# Nanobody variants against a PemK/MazF family toxin

The binding site on this target, a type II toxin-antitoxin system PemK/MazF family toxin from Alcaligenaceae, mixes acidic, basic and nonpolar side chains across loops, strands and helices. A binder must cover the nonpolar surface without leaving nearby charges buried and unpaired. All structures and binding changes described here are computational predictions, unconfirmed by measurement.

Target sequence: MSGRGSLVTVAFQGDLGKPRPALIIQSDLLAEMQSVIVCPITSDIRDTAFRVTIEPNPANGLQSLSQVMVDKIATLSRSKIGKTIGQLDSERMRAVERTLLWVVGIA

Starting nanobody (VHH): EVQLVESGGGVVQPGRSLRLSCAASGFSIRLYYMHWVRQAPGKGLEWIGNIEPIGFANYNPSLKSLVTISRDDSTNTLYLQMNSLRAEDTAIYYCARGPSLPKIRYLRYWGKGTLVTVSS

In silico complex, binder last:
């Protein structure tokens, strides 16, 4: 079972669209929930405050320079989660976490 | 239009401190990642660090103990504090706007730089 920090493929528009990568941000304490909280990942790079840039590497399984879209955080049914493609390193995970606090108005 | 104007450079003696400023206009500094970069004479560009919208600063590990990046959102100004300056800190210092990644090749908007000369 993929946990927090895993990069997974997600069917955001069901089976009609190409699966897109997403980062699982949900606490592992909620692993038994039927839903999962994710941030979508895009290769359409922008320098906005709401995005954390990730270089592709073997550990994360990304194919190109990508960004975690923290402002697009969403809750999805686990049935929309496809395969695990990799794991985000801890430094980049902490950057996502700081960005989330900013995006949701905590910091 | 996006503009970045660095200031505060000049000649300083080794061991002294200096604070550089970068006045930004055309955008709100708090909504973007802001970076400092320098170029020593005859050398390539060296990334110094950045500051995140939340205010958390990231640094080049080789410079981490020598510099501090901060900003003032009310004046839309980015700062670089440099301490215990050495001759090798002589460089043109640039501020830049770009994405969250600490890579010079992704920085899109640059100031024209301010020269710091560390000389006895």
């Amino acid at each position: 079972m993929s946990g927090r920090g895993s990069l997974v493929t997600v069917a955001f528009q069901g089976d009609l669209g190409k699966p897109r990568p997403a980062l699982i941000i949900q606490s592992d304490l909620l692993a038994e929930m039927q839903s999962v909280i994710v941030c979508p990942i895009t290769s359409d790079i922008r320098d906005t405050a709401f995005r954390v840039t990730i270089e592709p590497n073997p550990a994360n399984g990304l194919q190109s320079l990508s960004q975690v879209m923290v402002d697009k955080i969403a809750t999805l049914s686990r049935s929309k989660i496809g395969k695990t493609i990799g794991q985000l390193d801890s430094e980049r995970m902490r950057a996502v976490e700081r960005t989330l606090l900013w995006v949701v108005g905590i910091a | 239009e996006v503009q970045l104007v660095e200031s505060g450079g000049g000649v300083v003696q080794p061991g002294r401190s200096l604070r550089l400023s970068c006045a930004a206009s055309g955008f709100s500094i708090r909504l973007y990642y802001m970076h400092w970069v320098r170029q020593a004479p005859g050398k390539g560009l060296e990334w110094i660090g950045n500051i995140e919208p939340i205010g958390f600063a990231n640094y080049n590990p080789s410079l981490k103990s020598l510099v501090t990046i901060s900003r003032d959102d009310s004046t839309n100004t980015l700062y670089l504090q440099m301490n215990s300056l050495r001759a090798e800190d002589t460089a043109i210092y640039y501020c830049a706007r770009g994405p969250s990644l600490p890579k010079i090749r992704y920085l899109r908007y640059w100031g024209k730089g301010t020269l710091v000369t560390v000389s006895s």

Numbering is sequential along each chain, and mutations always refer to the binder. Initially, CDR1 lies against target D47, A49 and W102, CDR2 chiefly against target R98 and W102, and CDR3 against target D47, T53, E55 and L65.

## 1. L31S/P99L/K103R

The L31S/P99L/K103R candidate is predicted to bind more avidly than the starting design. In CDR3, L99 keeps proline's contact with target D47 and also reaches target I45, while R103 preserves the salt bridge to target E55. In CDR1, S31 loses a backbone hydrogen bond to target A49 and contact with target W102. The added nonpolar contact may outweigh these losses, although no mutation is isolated. All three carry forward as the running best.

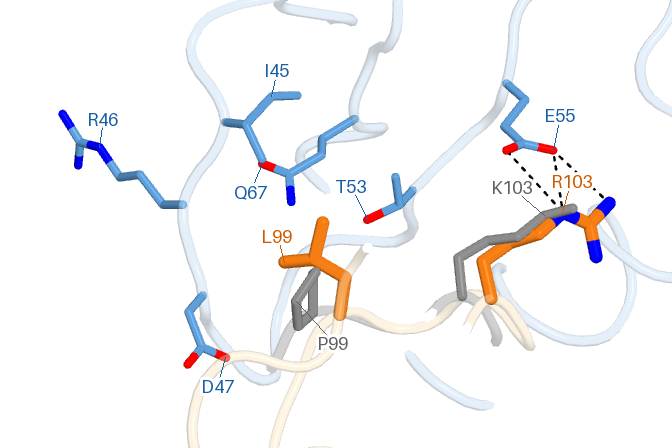
P99L and K103R near target I45, D47 and E55, with old side chains gray, new ones orange and target residues blue. Dashes in these pictures mark polar contacts in a single prediction; some don't hold up in repeat predictions, and the text doesn't count them.

## 2. Y33F/N58W/R103D

If Y33F/N58W/R103D is made, the binder is expected to bind worse. D103 replaces the salt bridge to target E55 with a probably repulsive pairing of acids. F33 lacks the hydroxyl and loses a hydrogen bond to target T99, resting instead against target A49. W58 only grazes the surface.

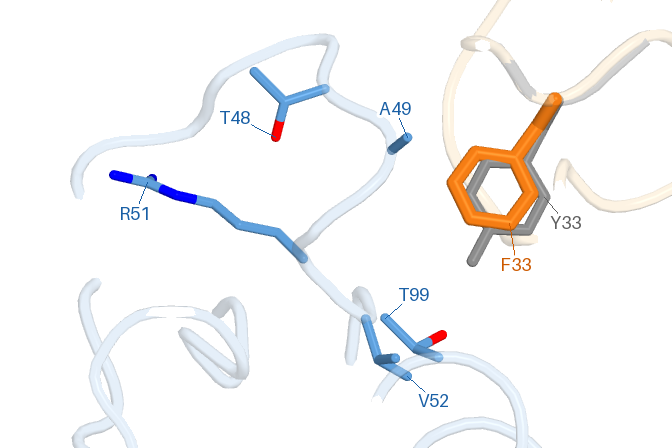
Y33F beside target A49 and T99.

## 3. I54V/R103P

Following I54V/R103P, the target is predicted to be bound worse than by the running best. Proline cannot pair with target E55, plausibly the main cost. In CDR2, the shorter V54 loses target L101 but still meets target R98, W102 and A107.

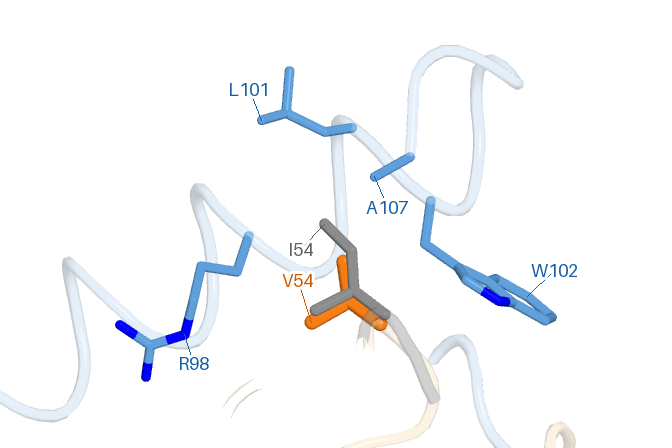
I54V among target R98, L101, W102 and A107.

## 4. I54V/L99P/R103S

Put simply, I54V/L99P/R103S makes the modelled binder stick less tightly. V54 loses target L101 and W102, P99 no longer reaches target I45, and S103 has no lasting contact. Binder S100 gains a hydrogen bond to the backbone of target R51, apparently too little to compensate.

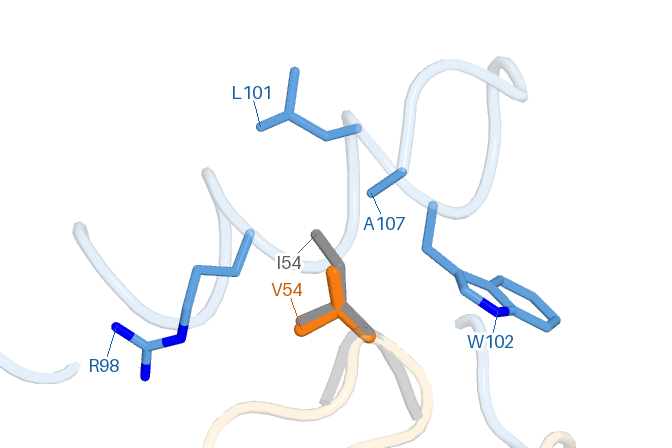
I54V with target R98, L101, W102 and A107.

## 5. Y33D/G98N/Y106F

The Y33D/G98N/Y106F candidate is predicted to bind far less avidly than the running best. It has no reliable modelled placement, so its contacts are unknown. Removing the tyrosine hydroxyls may cost the hydrogen bonds from binder Y33 to target T99 and from binder Y106 to target E55.

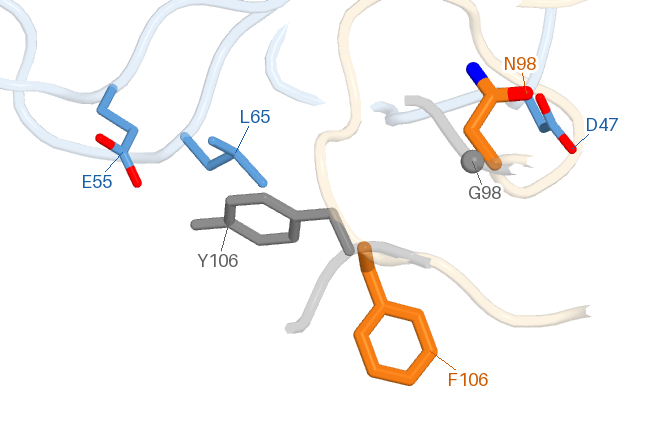
Y106F and G98N laid onto the running best's pose, near target D47, E55 and L65.

## 6. I54V/L99I

If I54V/L99I is made, predicted binding is worse. I99 touches target D47 and T53 but misses target I45, suggesting that leucine's branching, farther from the backbone, fits better. V54 again loses target L101 and W102, so the cost cannot be assigned to one mutation.

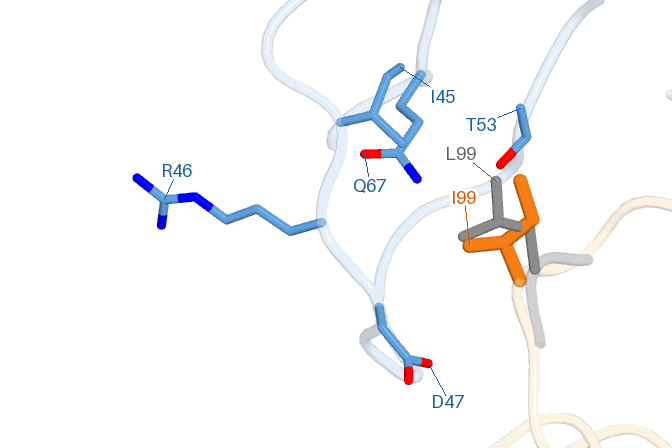
L99I near target I45, D47 and T53.

## 7. Y33E/P53R/L99Q

Following Y33E/P53R/L99Q, the target is expected to be bound far worse. The complex is too uncertain to yield contacts. One possible cause is the placement of polar groups where binder P53 meets target A49 and W102 and binder L99 meets target I45.

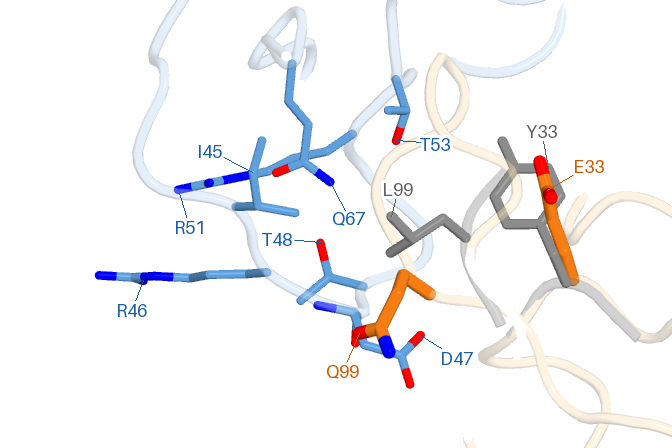
L99Q and Y33E laid onto the running best's pose, near target I45, D47 and R51.

## 8. Y32M/E52D/R97Y

Y32M/E52D/R97Y leaves the modelled binder sticking about as before, and it is not carried forward. D52 retains the salt bridge to target R98. Y97 trades a salt bridge with target D47 for packing, and M32 only brushes that residue. New hydrogen bonds to target A49 and R92 may offset the losses.

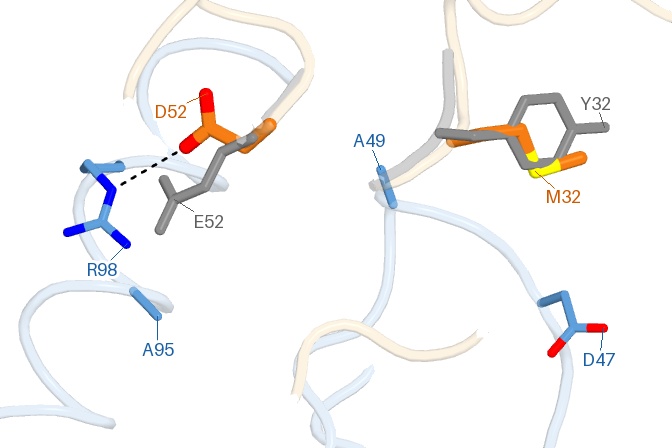
E52D and Y32M with target D47, A49 and R98.

## 9. S100L/L101Y

The S100L/L101Y candidate is predicted to bind less avidly than the running best. Binder S100 hydrogen-bonds to both backbone and side chain of target T53, on a strand, whereas L100 makes only glancing contacts. Y101 adds contact with target I54, which seems insufficient to replace those bonds.

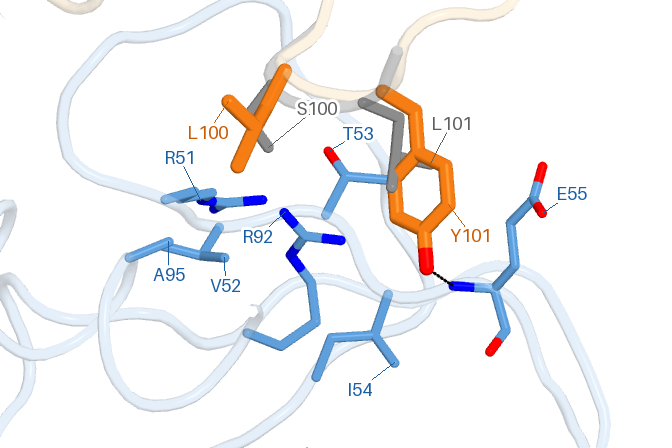
S100L and L101Y beside target T53, E55 and R92.

## 10. R30S/G98Y/R103E

If R30S/G98Y/R103E is made, the binder is expected to bind far worse. E103 sets a negative charge beside target E55, probably turning attraction into repulsion. Binder positions 30 and 98 remain marginal contacts, so their share of the decline is unclear.

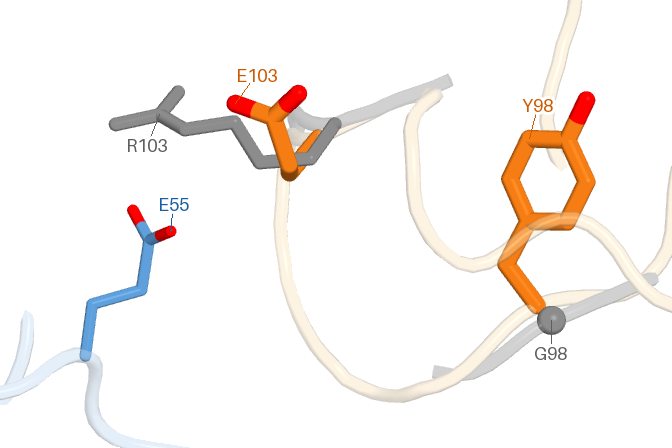
R103E and G98Y with target E55.

## 11. E52A/F56M/L99Y

Following E52A/F56M/L99Y, the target is predicted to be bound far worse, and no dependable binding geometry emerges. Alanine cannot form binder E52's salt bridge to target R98, and methionine removes the ring lying against that arginine. Tyrosine may also be too bulky beside target I45.

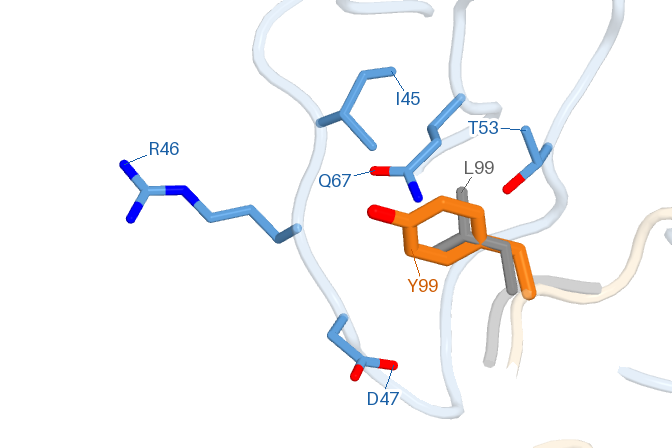
L99Y near target I45, D47 and T53.

## 12. E52R/I54L

In short, E52R/I54L makes the modelled binder stick less tightly. R52 puts a positive charge next to target R98, and binder F56 loses its contact there. L54 keeps target W102 and A107 but loses target R98 and L101. Charge repulsion is a plausible cause.

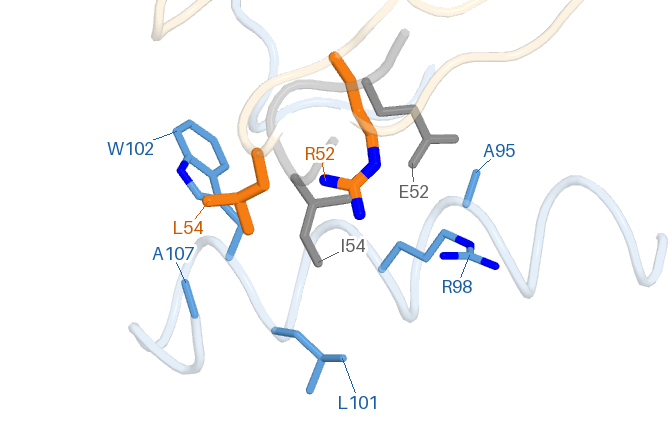
E52R and I54L near target R98, W102 and A107.

## 13. I54V/R105E

The I54V/R105E candidate is predicted to bind about as well as the running best, which stays unchanged. E105 gives up a salt bridge to target E55, and V54 loses target L101 and W102. These contacts appear dispensable, suggesting that the earlier declines involving I54V owe more to binder positions 99 and 103.

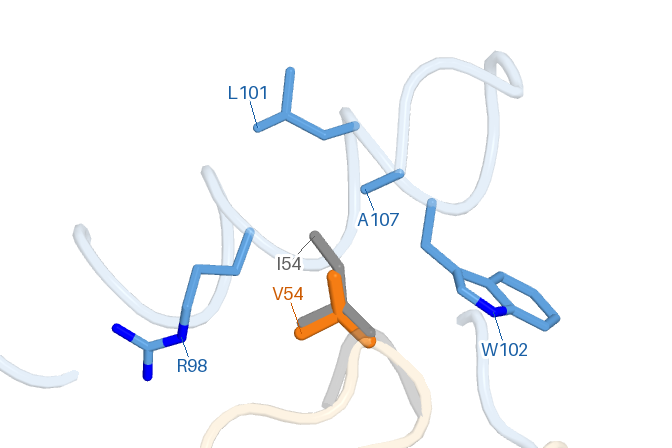
I54V beside target R98, L101, W102 and A107.

## 14. E52D/P53W/N58Y

If E52D/P53W/N58Y is made, predicted binding is far worse. The contacts explain little of this: D52 keeps its salt bridge to target R98, Y58 adds a hydrogen bond there, and W53 adds target T99, although binder I54 loses target A107. Replacing proline with bulky tryptophan may strain CDR2.

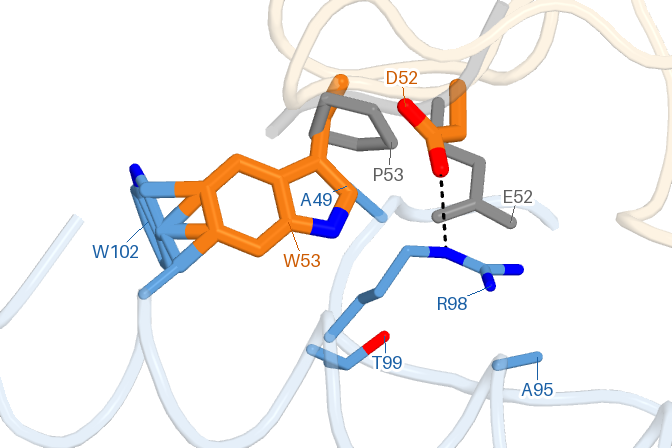
P53W and E52D with target A49, R98 and W102.

## 15. G98N/S100D

Following G98N/S100D, the target is expected to be bound worse. D100 keeps the hydrogen bonds to target T53 and adds a salt bridge to target R92, but binder L101 loses that arginine and binder R105 loses target E55. N98 only skims target D47. Burying a carboxylate or losing glycine's flexibility could be responsible.

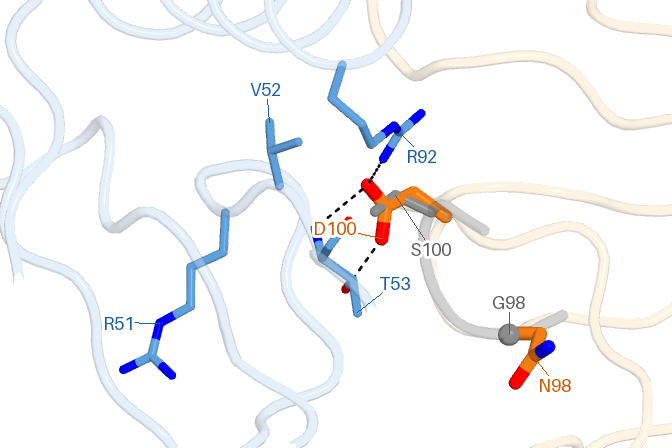
S100D and G98N with target V52, T53 and R92.

## 16. I29F/S31L

Put simply, I29F/S31L makes the modelled binder stick more tightly, and both mutations are kept. L31, the starting residue, restores the backbone hydrogen bond to target A49 and nonpolar contact with target W102, which binder I54 now loses. Binder Y32 and Y33 gain contacts with target T48 and A49, respectively. F29 makes no lasting contact but may help shape CDR1.

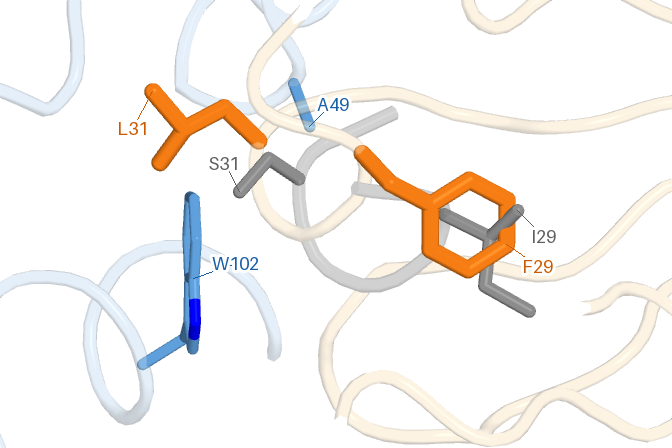
S31L and I29F with target A49 and W102.

## What the target wants from a binder

The best design overall is candidate 16, which differs from the start by I29F/P99L/K103R. It is predicted to bind far better than the start, with a confidently modelled interface.

Final sequence: EVQLVESGGGVVQPGRSLRLSCAASGFSFRLYYMHWVRQAPGKGLEWIGNIEPIGFANYNPSLKSLVTISRDDSTNTLYLQMNSLRAEDTAIYYCARGLSLPRIRYLRYWGKGTLVTVSS

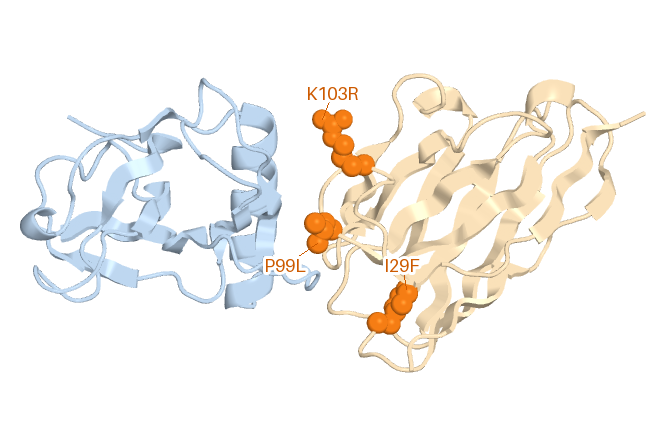
The final complex, with target pale blue, binder pale orange and side chains that differ from the start as orange spheres.

Because every candidate combines mutations, preferences at single positions are inferences. In CDR3, the predictions favor leucine at 99 against target I45, a small hydrogen-bonding serine at 100 against target T53, and a positive side chain at 103 facing target E55. In CDR1, they favor leucine at 31 against target W102, together with phenylalanine at 29 and tyrosine at 33. In CDR2, they favor an acid at 52 and an aromatic ring at 56 around target R98, with compact proline at 53.

Binder positions 32, 54, 97 and 105 appear more tolerant. The predictions disfavor like charges beside target E55 or R98, bulky replacements for binder P53 and, less certainly, any replacement of binder G98.